Mutating a minibinder against small ribosomal subunit protein bS16m

Target, bS16m: MLRIRLSRIGKKKKPSYRIVVAEAKAPRDGSYIEWIGTYDPMQNPPAININLDRAQYWLGHGAQPSDPVKRIIEKGNGLAAVGASAAGEDSAAAEEPSEESEA

Starting binder: SDEEIAKIFMDIYEVANEYFDGREEAGEELYSLLSELLEAIKNLEDKEFIEAVKSFYKAFVEGRDDADDEFNLMVIYFAENPALKKEYIRVYNQ

All structures here are modeled, and every binding outcome is a prediction drawn from them rather than a measurement.

1. For Asn17 to Trp and Ile76 to Arg in the binder, the model expects binding to fall sharply. Asn17 hydrogen-bonds to target Arg8 and Arg28, while Ile76 sits against target Tyr39, Pro68, Arg71 and Ile72. The mutant has no reliable pose to inspect, but a positive charge in that largely nonpolar patch is a plausible problem, as is the bulk of Trp. The starting binder remains the working design.

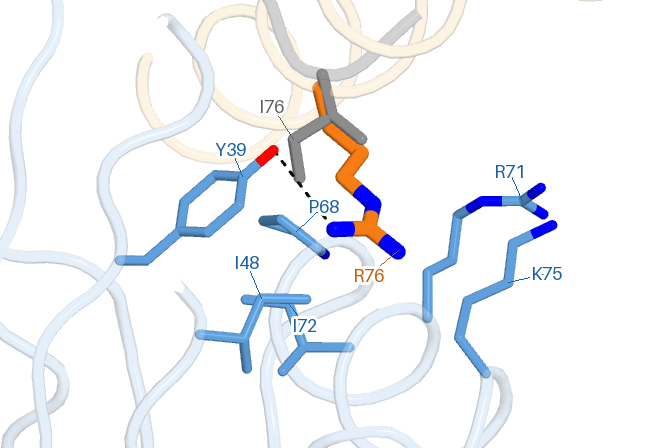
Binder Ile76 to Arg near target Tyr39, Pro68, Arg71 and Ile72, with the old side chain gray, the new one orange and target residues blue. In every panel, a dashed line is a polar contact in that particular model; the text counts only contacts that most of the models share.

2. The predicted outcome of Asn17 to Ser with Phe20 to Leu is a gain in binding. Binder position 17 gives up its hydrogen bonds, position 20 stops packing on target Arg28, and both new residues only graze target Arg8. Lost contacts don't explain a gain, though smaller side chains may leave the arginines more room. Both mutations enter the working design.

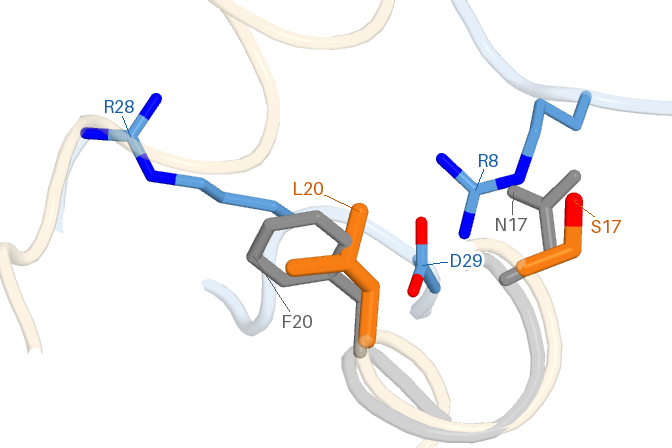
Binder Asn17 to Ser and Phe20 to Leu, with target Arg8, Arg28 and Asp29.

3. Swapping Tyr13 to Trp and Asp68 to Gln should, by the model, leave an equally good binder. Trp spreads further than Tyr along the target's lysine-rich loop and hydrogen-bonds to the backbone of Lys11 there. Gln reduces a salt bridge with target Arg8 to a neutral hydrogen bond. The effects may cancel, or both may be small. Neither mutation is kept.

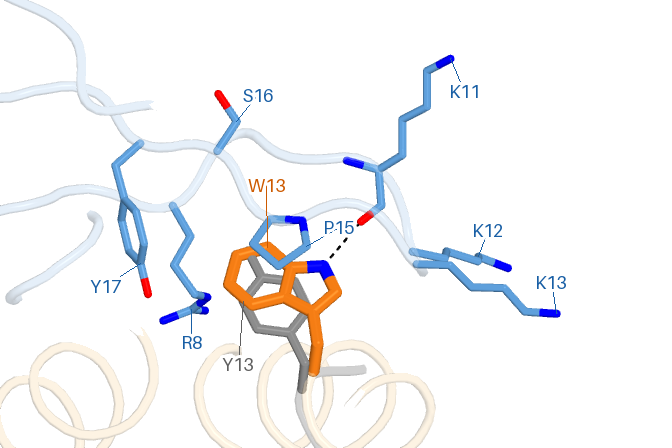
Binder Tyr13 to Trp, with target Arg8, Lys11, Lys12, Lys13, Pro15 and Tyr17.

4. With Val75 to Phe and Tyr77 to Phe, binding is expected to drop. Phe75 keeps valine's contacts with target Pro15 and Tyr17 and reaches Pro41 and Met42 too, while position 77 still lies against target Arg71. Binder Phe78 loses target Met42, so the new ring at 75 may be crowding its neighbors. The working design stands.

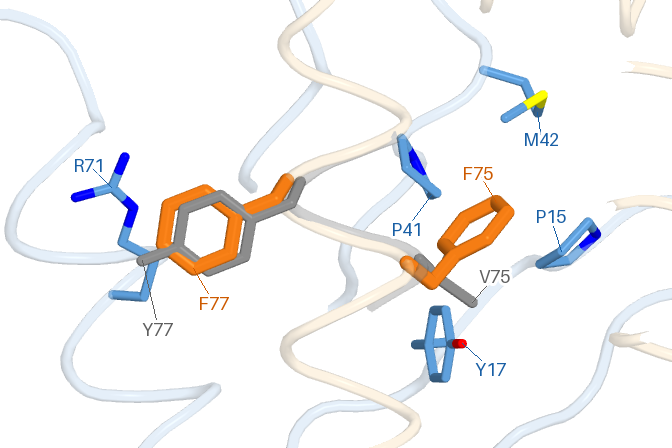
Binder Val75 to Phe and Tyr77 to Phe, with target Pro15, Tyr17, Pro41, Met42 and Arg71.

5. Ser17 to Leu plus Glu80 to Ala gives a predicted loss of binding. Leu packs against target Arg8, but Ala gives up glutamate's salt bridge to target Arg71 and its contact with target Lys75. Removing an acid from beside these basic residues is a likely cost, although the larger residue at 17 may contribute. Both are dropped.

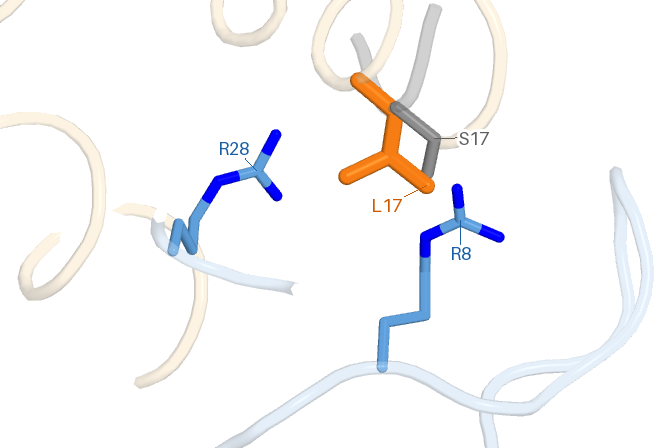
Binder Ser17 to Leu, with target Arg8 and Arg28.

6. Changing Ser17 to Asn and Gln94 to Val makes for a weaker binder in the prediction. Position 94 has no lasting target contact either way. Asn recovers its hydrogen bonds to target Arg8 and Arg28, but binder Asp68 loses its salt bridge to that Arg8, and binder Phe71 its packing there. Asn may be competing with better partners for the arginine. Ser17 and Gln94 stay.

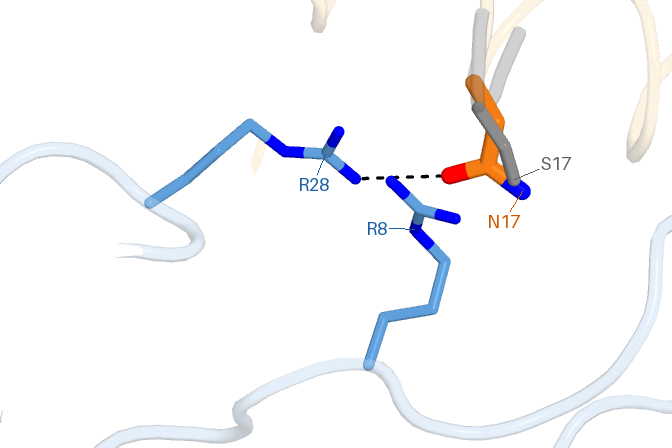
Binder Ser17 to Asn, with target Arg8 and Arg28.

7. For Phe71 to Tyr and Ala79 to Ile, the model expects a steep fall in binding. Either ring at 71 rests on target Arg8. Ala79 touches target Pro41 and Met42, whereas Ile reaches only Pro41, and binder Phe78 also loses that methionine. A branched side chain may be too large here, though the added hydroxyl at 71 can't be excluded. The pair is discarded.

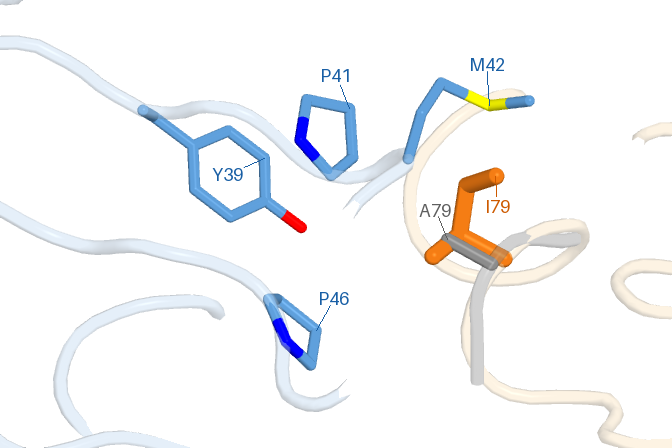
Binder Ala79 to Ile, with target Tyr39, Pro41, Met42 and Pro46.

8. The computed outcome of Asp69 to Ser with Asn72 to Phe is a large loss of binding. Asp69 lies against target Pro68, and Asn72 fits among target Leu6, Tyr17 and Pro68. No dependable pose emerges for the mutant. One reading is that Phe overfills a site suited to a compact polar residue, and losing an acid could add to that. Neither carries forward.

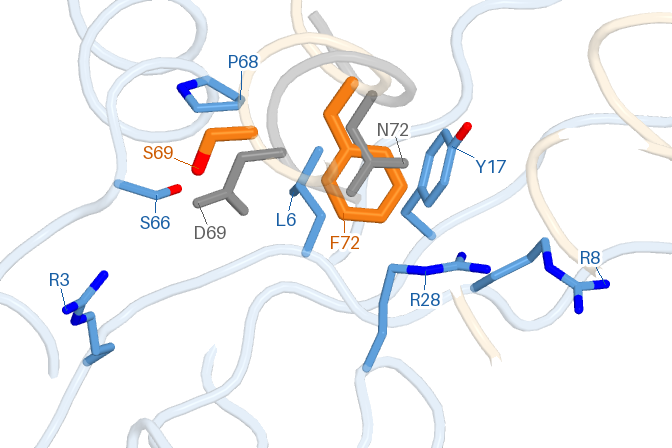
Binder Asn72 to Phe and Asp69 to Ser, with target Arg3, Leu6, Arg8, Tyr17 and Pro68.

9. Swapping Val75 to Ile and Ala79 to Lys is predicted to leave a far weaker binder. The original small residues cover target Pro15, Tyr17, Pro41 and Met42, and the model can't place the mutant with confidence. As in rounds 4 and 7, extra bulk on this face of the binder's fourth helix looks unwelcome, and Lys also brings charge to a nonpolar spot. The working design is unchanged.

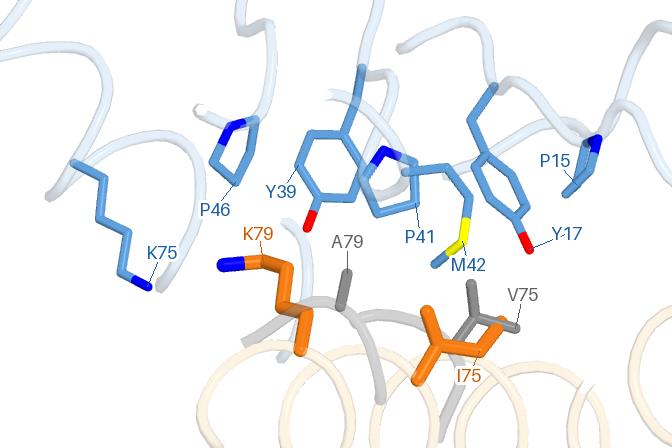
Binder Ala79 to Lys and Val75 to Ile, with target Pro15, Tyr17, Tyr39, Pro41 and Met42.

10. With Glu14 to Asp and Lys86 to Arg, the model expects binding to rise. Glu14 only packs on target Lys12. Asp keeps that contact and engages target Lys13 through packing, a salt bridge and a hydrogen bond to its backbone. Position 86 makes no stable target contact, so the shorter acid's fit to the loop is the likelier cause. Both join the working design.

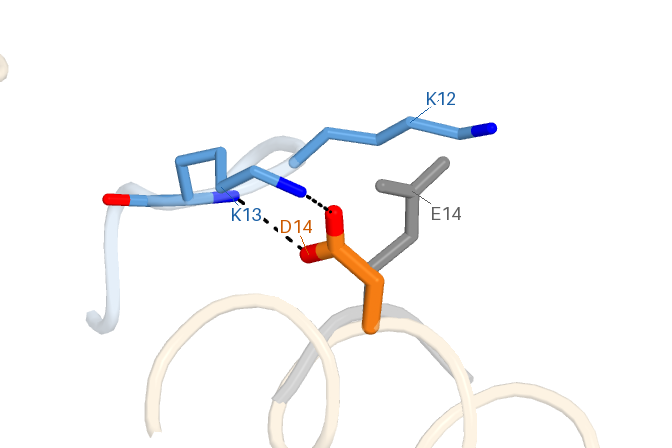
Binder Glu14 to Asp, with target Lys12 and Lys13.

11. Tyr13 to Val with Asp68 to Glu brings no real change in predicted binding. Val still touches target Pro15, and Glu keeps the salt bridges to target Arg8 and Arg28. Together with round 3, this suggests that binder position 13 accepts a wide range of sizes. Neither is adopted.

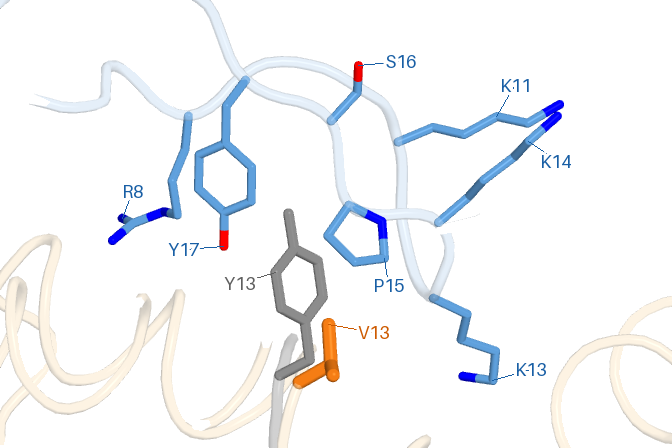
Binder Tyr13 to Val, with target Arg8, Lys13, Lys14, Pro15 and Tyr17.

12. Changing Lys85 to Thr and Tyr92 to Gln leaves a binder modeled as about equally good. Thr retains contact with target Met42 but loses lysine's hydrogen bonds to the backbone of target Pro41 and Gln43. Gln92 stays on the same target loop as Tyr, hydrogen-bonding to the Lys13 backbone and touching Lys14. The original contacts seem replaceable, but the working design stays as it is.

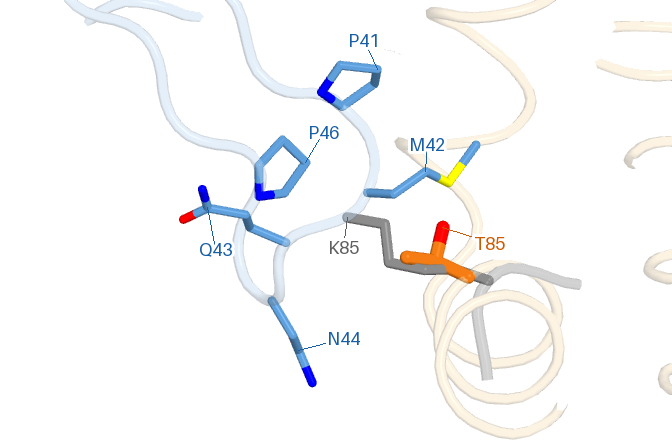
Binder Lys85 to Thr, with target Pro41, Met42, Gln43 and Asn44.

13. For Glu18 to Leu and Tyr77 to Trp, the model expects binding to hold. Glu18 only brushes target Lys12, so Leu has little to lose by making no contact. Trp packs on target Arg71 as Tyr does, without the hydrogen bond, which appears dispensable. Neither is retained.

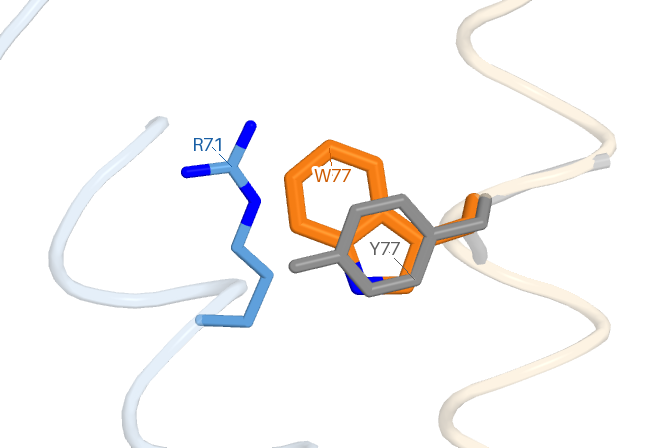
Binder Tyr77 to Trp, with target Arg71.

14. The predicted result of Glu29 to Lys and Glu70 to Arg is stronger binding. Binder position 29 stays off the interface. Glu70 sits near the like charge of target Asp67, whereas Arg packs against that aspartate and forms a salt bridge. Turning repulsion into attraction probably explains the gain, even though the target is basic overall. Both go into the working design.

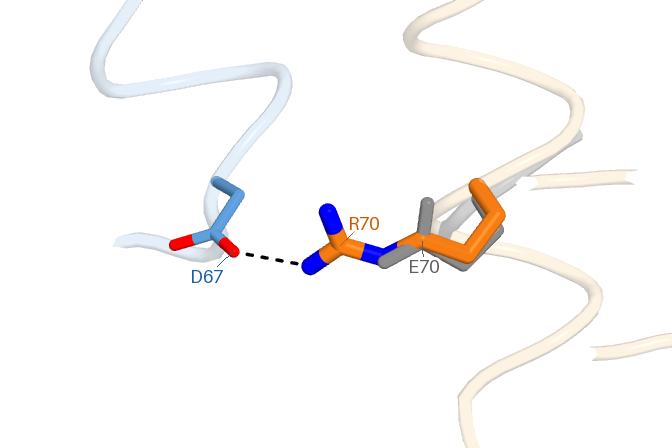
Binder Glu70 to Arg, with target Asp67.

15. Swapping Asp14 to Glu and Val75 to Thr is expected to weaken binding. Glu forms a salt bridge with target Lys12 but abandons target Lys13. Thr keeps target Pro15 while losing Tyr17 and Pro41, perhaps because a hydroxyl suits that surface less well than a methyl. Either could be responsible, and both are dropped.

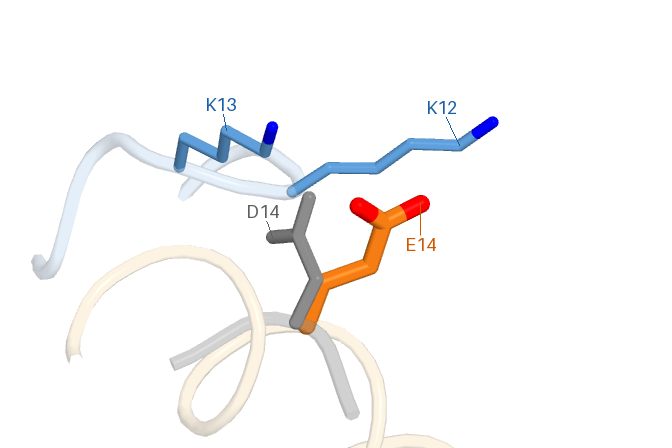
Binder Asp14 to Glu, with target Lys12 and Lys13.

16. With Asp14 to Glu and Ser32 to Asn, predicted binding falls. Binder position 32 has no steady target contact, which points toward Glu14. It again pairs with target Lys12 in place of Lys13, and binder Tyr13 and Tyr88 also lose their packing on that Lys13. The working design keeps Asp14 and Ser32.

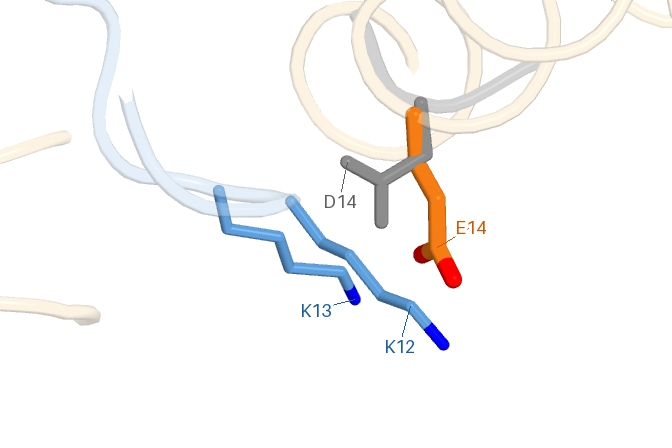
Binder Asp14 to Glu, shown beside target Lys12 and Lys13.

17. The modeled outcome of Arg70 to Tyr and Tyr88 to Glu is a major loss of binding. Tyr70 gives up the salt bridge to target Asp67. Glu88 still touches target Met42, but loses tyrosine's packing on target Lys13 and its hydrogen bond to that residue's backbone. Separate parts of the interface suffer at once, so the cost can't be apportioned. Neither is kept.

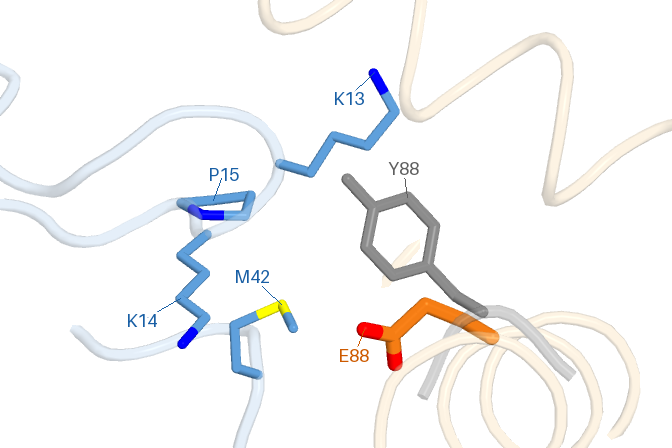
Binder Tyr88 to Glu, with target Lys13, Lys14, Pro15 and Met42.

18. Changing Asp14 to Glu and Ser55 to Asp leaves a weaker binder, according to the model. Binder position 55 is away from the target, and Glu14 merely rests on target Lys12 with no salt bridge. The lost hold on target Lys13 is again the likely reason. The working design stands.

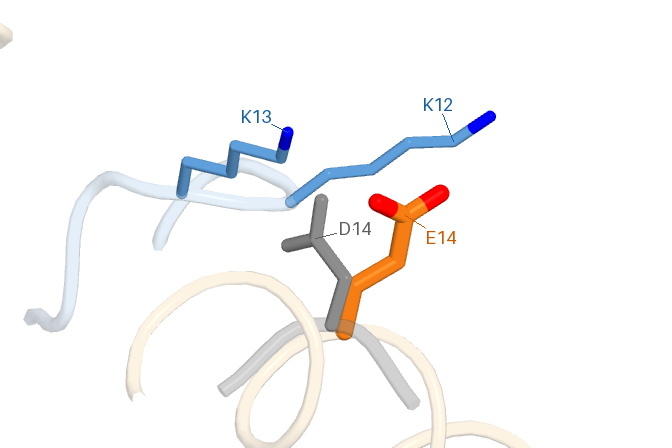
Binder Asp14 to Glu, drawn with target Lys12 and Lys13.

19. For Asp14 to Glu and Leu37 to Met, the model expects binding to fall a long way. Glu14 touches only target Lys12, and neither residue at 37 makes a lasting target contact. The contacts don't explain why this loss exceeds round 18's, though Met might disturb the binder's own packing. Both are discarded.

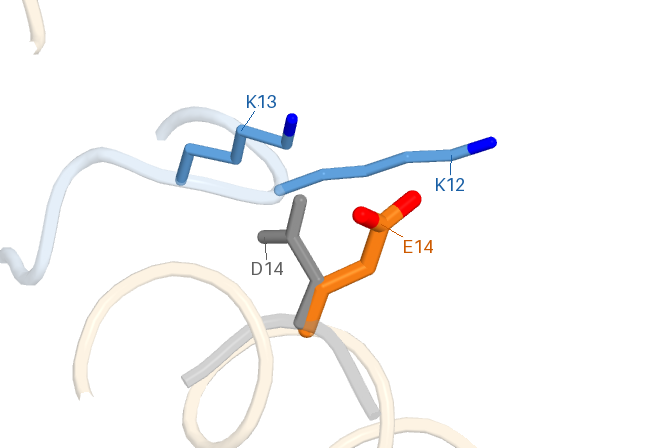
Binder Asp14 to Glu, next to target Lys12 and Lys13.

The best design is the working design from round 14, predicted to bind far better than the starting binder. It carries Glu14 to Asp, Asn17 to Ser, Phe20 to Leu, Glu29 to Lys, Glu70 to Arg and Lys86 to Arg.

Its sequence: SDEEIAKIFMDIYDVASEYLDGREEAGEKLYSLLSELLEAIKNLEDKEFIEAVKSFYKAFVEGRDDADDRFNLMVIYFAENPALKREYIRVYNQ

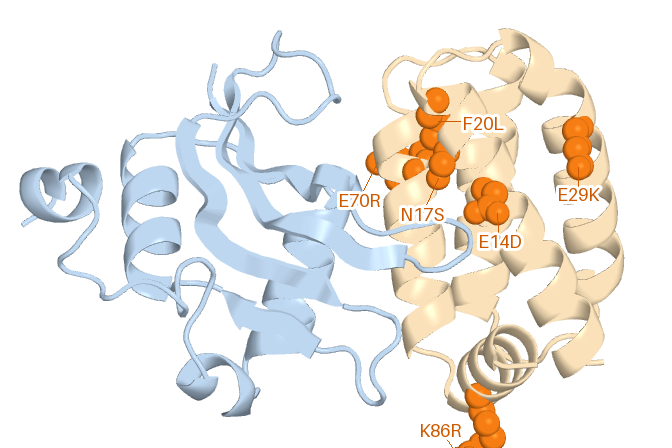
The final complex, with the target pale blue, the binder pale orange and side chains that differ from the start as orange spheres.

So what does this target want? Mutations came in pairs, so single-position preferences are inferences, but the predictions favor charges matched locally. The best supported is Asp at binder position 14, gripping target Lys13, since every return to Glu lowers predicted binding. Arg70 suits target Asp67. On the binder side, acids at 11, 21, 48, 68 and 80 pair with target Lys13, Arg8, Arg28 and Arg71, and a small Ser17, alongside Leu20, seems to leave target Arg8 accessible.

For packing, the predictions favor keeping the binder's fourth helix close-fitting: compact polar Asn72, nonpolar Val75 and Ile76, and tiny Ala79, against target Leu6, Pro15, Tyr17, Tyr39, Pro41 and Pro68. Binder Tyr88, spanning target Lys13 and Met42, also looks worth keeping, while binder positions 13, 18, 68, 85 and 92 tolerate the substitutions tried. The models argue against extra bulk at binder positions 17, 72, 75 and 79, positive charge at 76 or 79, and a longer acid at 14.